# Redesigning a nanobody against a Janthinobacterium DUF2867 protein

The surface covered by this nanobody (VHH) was a stretch of β-strands, bordered by loops and helices, on a DUF2867 domain-containing protein from Janthinobacterium. Nothing was tested at the bench: all structures and effects on binding were computed.

Target sequence: MQAITFKARKAGLPPQAAIAPLYQGSDLADAYVVALPNAQAASMDMESLANALFGSQPGWAQKLMVLRDAIVARFGIKTATELTQGGGGRVGIFRIYAVTADEIIVGEDDSHLDFRLSMLRSPHDGAHGSLTLASAVHCHNWLGRAYIMVIRPFHKLIVRHTLSRAARRGFS

Starting nanobody: DVQLQASGGGSVQAGGSLRLSCVASQNISSFFYMGWYRQVPGSQRERVALITSSGTDYAGSVEGRFTISRDNAKNSIYLQMNNLKPEDSAVYYCRASGPLFYWGQGTQVTVSS

Structure prediction before any mutation:
Amino acid sequence: MQAITFKARKAGLPPQAAIAPLYQGSDLADAYVVALPNAQAASMDMESLANALFGSQPGWAQKLMVLRDAIVARFGIKTATELTQGGGGRVGIFRIYAVTADEIIVGEDDSHLDFRLSMLRSPHDGAHGSLTLASAVHCHNWLGRAYIMVIRPFHKLIVRHTLSRAARRGFS
Amino acid sequence: DVQLQASGGGSVQAGGSLRLSCVASQNISSFFYMGWYRQVPGSQRERVALITSSGTDYAGSVEGRFTISRDNAKNSIYLQMNNLKPEDSAVYYCRASGPLFYWGQGTQVTVSS
């Protein structure tokens, strides 16, 4: 099992994440975990860690995000571009809601759904600890639920690839 | 567990005014923003007004007619709705959002011509 240390795997939803109250009743809630590759990743600030995770995407992932945005625009849901025009701190397309020493919470609110992602660093599970990305999505209406049905396979693919790639690159 | 209690809805003639209130069960300074949304049956829930520690944001259809305000001591936000029009008729929902998010129960606003 080569590279299993730096291959993201599905995990149970972390009960210690600040977004844990959102797991109940969500339309999508899942978590993925990857071992941290080095001491720098174990100690760097969470905004830098999040930027390393979301700061660049391979071309195929960019194409999937463009497709997602086209689908969102066709159904009248806010696009990623519209979501980044808001004030406040951001990591990529996501708004920052909270930052602590070992957790950063990002997400967006819109007319069809609200979502939060928690990046939670833990000292357990490997030589340098682990990083868990937990997601919780709550839809307001049937359009939001339809959107979630369409993007669910993209969400799983992007999350697993992004975590694995960032870990293999040392979160640099 | 946070509860948001919205009140102040009712029936009014076009051109009239109503004031909505929303009381939170916890300190509202802990939220990134609070606000009001509205929904007509069968339609999307739409943003009406938002308030943060640094400012306010209004939907274009209500700008100049509605005013959102906040009273931290009473853990409350308010929506003063003036010059009401029949198209403002909807169920109005209070919202609080930050790392977590919450919705209140709706309060019905009906504007007759």

Residues are numbered sequentially along each chain, without an antibody numbering scheme. In the starting model, the binder's CDR3 lay against the strand residues Y97, D109, D114, R116 and H138 and reached the nonpolar I19, P21 and L22, while CDR1 touched the strands nearby. Each mutant was built from, and compared with, the current lead, meaning the best design up to that point.

## 1. G98T

On this prediction, G98T would make binding much weaker. The binder's G98, in CDR3, had hydrogen-bonded through its backbone to the target's R116, but the mutant could not be placed reliably on the target. Threonine's branched side chain may have crowded the loop or prevented a backbone conformation open to glycine.

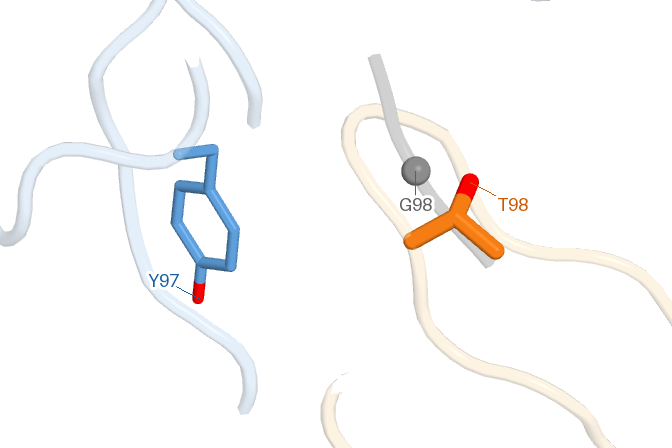
G98T beside the target's Y97, with the old side chain in gray, the new one in orange and target residues in blue. Each close-up shows one of several predicted models, with close polar atoms joined by dashes; a bond that most other predictions lack is treated as absent in the text.

## 2. R95L

The R95L mutant looked, in the model, like a far worse binder than the current lead. The binder's R95, at the base of CDR3, had formed salt bridges with the target's D109 and D114. Leucine offered these carboxylates no partner, which probably explains why no dependable complex emerged.

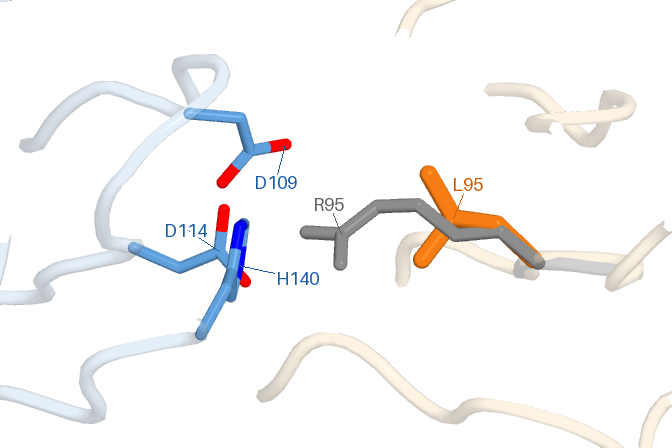
R95L with the target's D109, D114 and H140.

## 3. R95N

Against the current lead, R95N was predicted to leave the nanobody a much poorer binder. The binding mode again became uncertain. Asparagine is polar but short and neutral, so polarity alone seemed insufficient to replace the salt bridges to the target's D109 and D114.

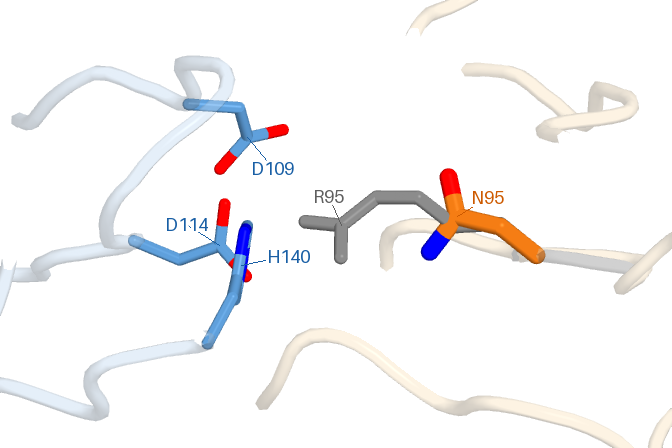
R95N with the target's D109, D114 and H140.

## 4. S97D

With S97D, the modelled nanobody bound far more loosely than the current lead. The CDR3 serine had hydrogen-bonded to the target's D109 and R116, whereas the mutant had no trustworthy placement. Aspartate might have paired with R116, but repulsion from D109 and nearby D114 plausibly outweighed that.

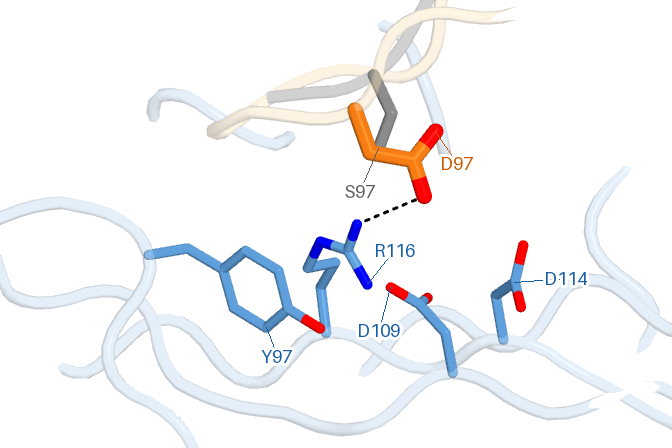
S97D among the target's Y97, D109, D114 and R116.

## 5. L50W+R95K

On this prediction, L50W+R95K would make binding stronger, and the mutant became the current lead. In CDR2, L50 had made no lasting contact, but the larger tryptophan lay against the target's K78, T79, A80, L83 and D110. K95 preserved the positive charge and the salt bridge to the target's D114. The binder's F32 and T52 also gained contacts with the target's A80 and T84, respectively. The added buried surface was a likely benefit, although this mutant could not separate the two substitutions.

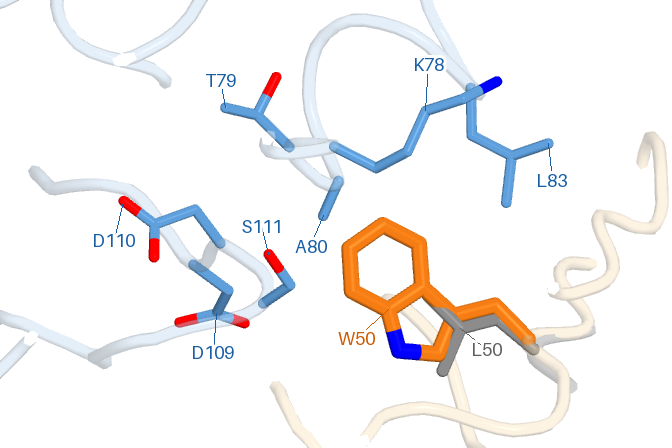
L50W with the target's K78, T79, A80, L83 and D110.

## 6. K95A

The K95A mutant was predicted to be a far worse binder than the current lead. Alanine removed the salt bridge to the target's D114, and no reliable complex remained. Leucine, asparagine and alanine had now all fared badly here, suggesting that the position needed a long, positive side chain.

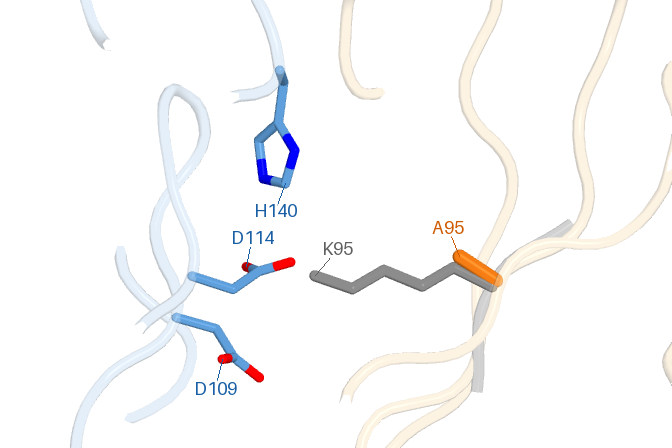
K95A with the target's D109, D114 and H140.

## 7. G98K+L100V

Against the current lead, G98K+L100V was expected to leave a much poorer binder. G98 had bonded to the target's R116 and L100 had rested on its I19, P21 and L22, but the mutant's position was unresolved. Lysine brought bulk and positive charge near R116, while valine shortened a hydrophobic contact. Either could have been responsible.

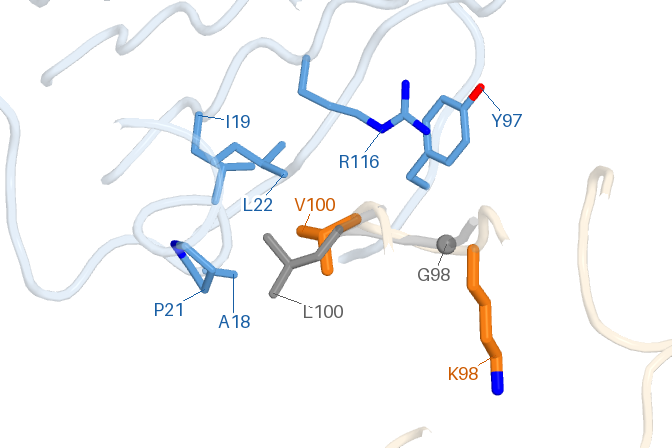
G98K+L100V with the target's I19, P21, L22, Y97 and R116.

## 8. D57G+F101I

Combining D57G and F101I gave a far looser predicted binder than the current lead. In CDR2, D57 had formed a salt bridge with the target's K78 and touched L83; glycine did neither. In CDR3, I101 kept the phenylalanine's contacts with the target's L22, D114 and R116 but lost H138. CDR1 also lost contact with the target's A80 and T84. The damage could not be apportioned between the substitutions.

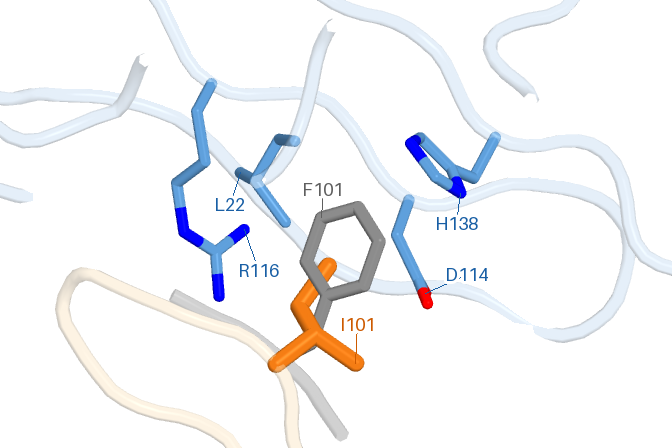
F101I with the target's L22, D114, R116 and H138.

## 9. D57Y

On this prediction, D57Y would make binding weaker. Tyrosine made no persistent contact in place of the aspartate's links to the target's K78 and L83, and the nanobody shifted. Its Y33 and Y37 gained hydrogen bonds to the target's D114 and H140, respectively, but CDR1 left A80 and T84. The salt bridge had probably helped to hold this edge of the interface.

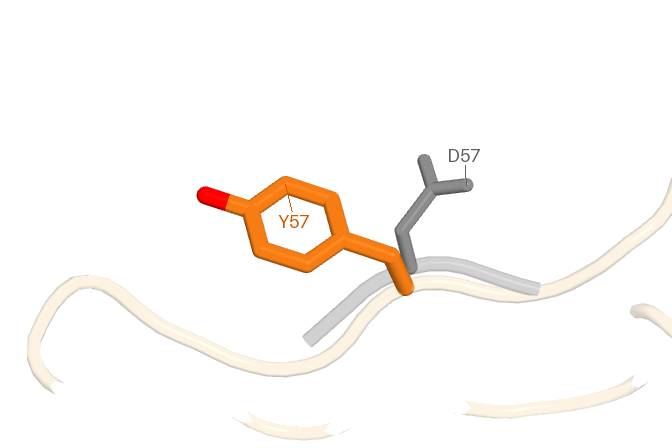
D57Y, with no target residue close enough to be drawn.

## 10. S97D

Retested in the tryptophan-bearing lead, S97D again looked like a far worse binder in the model. The serine's hydrogen bonds to the target's D109 and R116 gave way to an uncertain binding mode. The added CDR2 contacts apparently could not offset a negative charge beside D109.

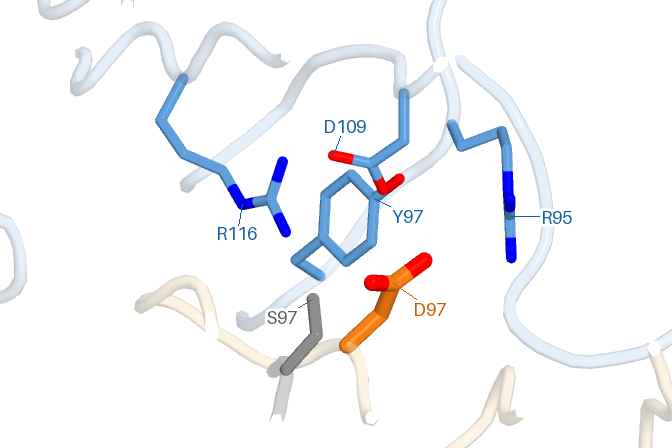
S97D among the target's R95, Y97, D109 and R116.

## 11. P99I

Against the current lead, P99I was predicted to give a better binder, and it was carried forward. Like proline, this CDR3 isoleucine touched the target's Y97 and A98 and hydrogen-bonded through its backbone to R116. The unchanged contacts did not explain the gain, though a fuller nonpolar fit or a less constrained backbone was possible.

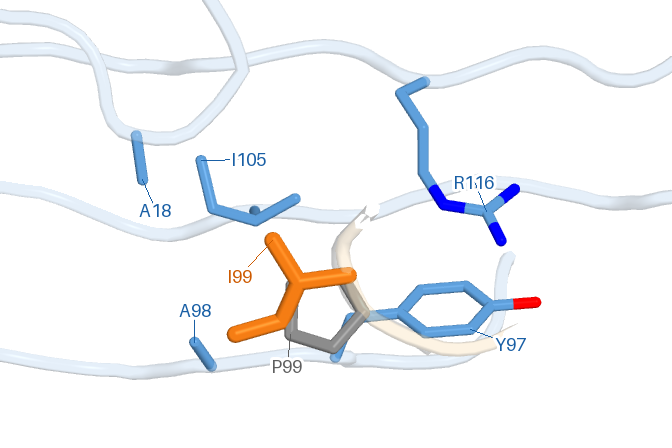
P99I with the target's A18, Y97, A98, I105 and R116.

## 12. S97N

With S97N, the modelled nanobody bound more tightly, and it became the current lead. Serine had hydrogen-bonded to the target's D109 and R116; asparagine bonded to D109 and D114. Its neutral amide can donate hydrogen bonds to carboxylates, which the similarly sized aspartate normally cannot.

The surrounding contacts changed too. The binder's Q44 gained a hydrogen bond to the target's W142, K95 met H140, and F101 met F115. Meanwhile, the binder's Y33 and K95 lost polar links to D109, and I99 left the target's Y97.

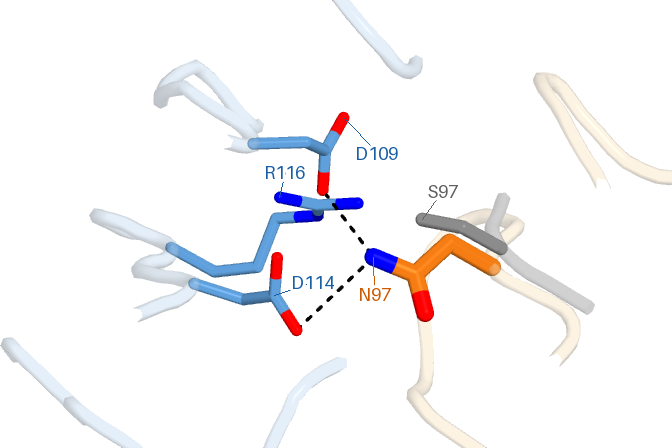
S97N with the target's D109, D114 and R116.

## 13. L100M

On this prediction, L100M would make binding much weaker. The CDR3 leucine had sat against the target's P21 and L22, but the methionine mutant could not be positioned with any certainty. Since both side chains are hydrophobic, the patch may have favored leucine's compact, branched shape.

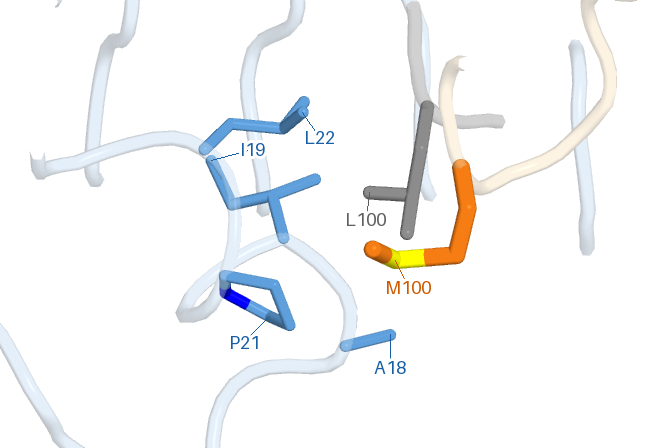
L100M with the target's A18, I19, P21 and L22.

## 14. Y33L

The Y33L mutant looked, by computation, like a better binder and replaced the current lead. This CDR1 leucine kept the tyrosine's contacts with the target's A80 and D109. The tyrosine had already lost its hydrogen bond to D109, so a smaller side chain may have fitted more easily at little cost. The binder's I99 also reached the target's A18, although its R47 came close to the like-charged K78.

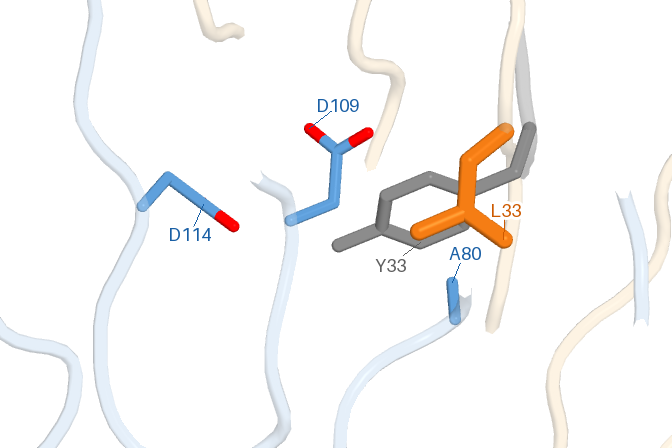
Y33L with the target's A80, D109 and D114.

## 15. W50L

Against the current lead, W50L was predicted to leave a much poorer binder. Tryptophan had covered the target's T79, A80, L83, D110 and S111, whereas leucine only grazed A80 and L83. The binder's L33 lost contact with D109, and its framework residues Y37 and Q44 lost hydrogen bonds to H140 and W142. This reversion isolated position 50 and suggested that, in this background, the large ring steadied the wider interface.

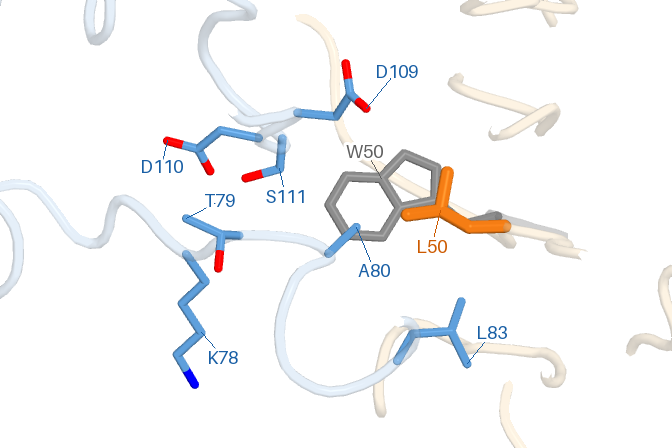
W50L with the target's T79, A80, L83, D110 and S111.

## 16. F101I

With F101I alone, the modelled nanobody bound far more loosely than the current lead. Isoleucine retained the target's L22, D114 and R116 but lost F115 and H138, and the binder's Q44 left L143. New contacts from the binder's K95 to H140 and I99 to I105 did not compensate. The site appeared to need the reach and flat face of an aromatic ring.

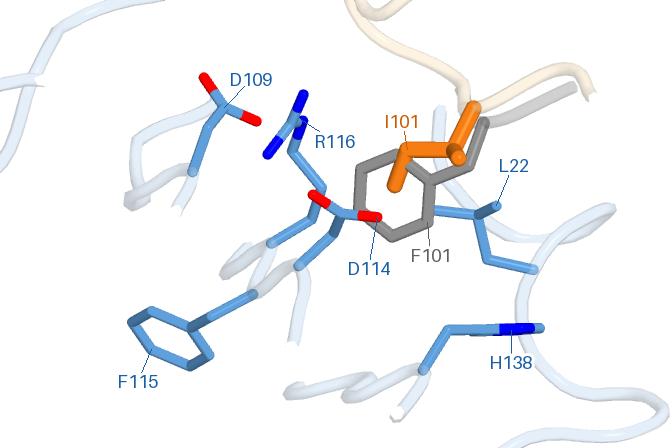
F101I with the target's L22, D114, F115, R116 and H138.

## 17. F101A

On this prediction, F101A would make binding much weaker. Alanine removed the ring that had lain among the target's L22, D114, F115, R116 and H138, and no credible complex was found. Together with the isoleucine result, this suggested that F101 was an anchor.

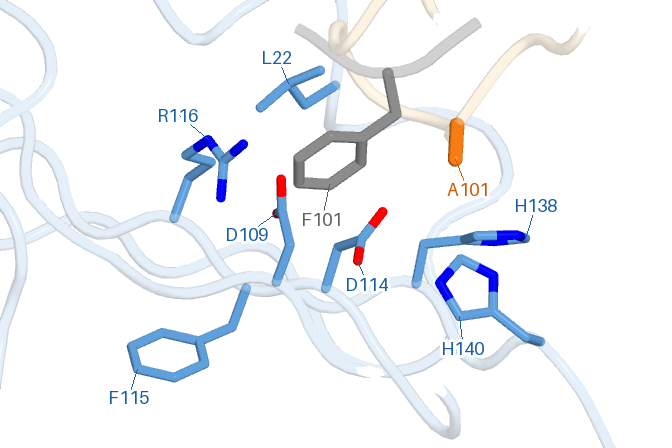
F101A with the target's L22, D114, F115, R116 and H138.

## What the target favored

The best design carried Y33L+L50W+R95K+S97N+P99I. It was predicted to bind far better than the starting nanobody, through a confidently modelled interface.

Final nanobody: DVQLQASGGGSVQAGGSLRLSCVASQNISSFFLMGWYRQVPGSQRERVAWITSSGTDYAGSVEGRFTISRDNAKNSIYLQMNNLKPEDSAVYYCKANGILFYWGQGTQVTVSS

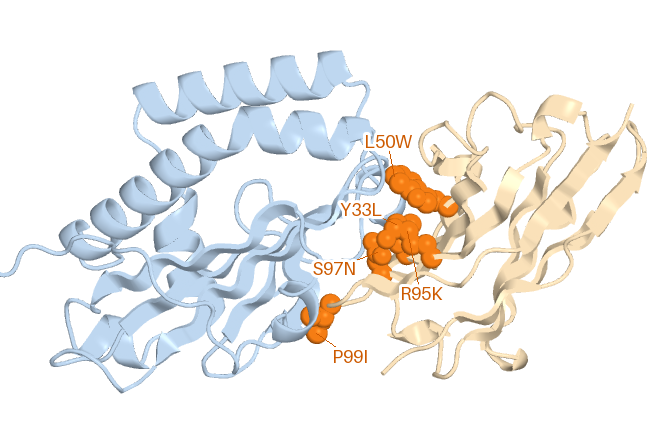
The final complex, with the target in pale blue, the binder in pale orange and side chains that differ from the start as orange spheres.

At the target's acidic D109 and D114, the predictions favored a long, positive side chain at binder position 95 and a neutral hydrogen-bond donor at 97, with asparagine preferred to serine. The rest of CDR3 did best with glycine at 98 and isoleucine at 99, both bonding through the backbone to the target's R116, leucine at 100 against P21 and L22, and phenylalanine at 101 reaching F115 and H138.

Around the target's A80 and L83, the predictions favored tryptophan at binder position 50, leucine at 33, and aspartate at 57 opposite K78. Framework contacts from the binder's Y37 and Q44 to the target's H140 and W142 extended the modelled interface, but these positions were never varied.

The changes to avoid, on these predictions, were removing the charge at 95 or 57, placing an acid at 97, adding a side chain at 98, exchanging leucine at 100 even for methionine, and replacing the rings at 50 or 101 with smaller aliphatic groups.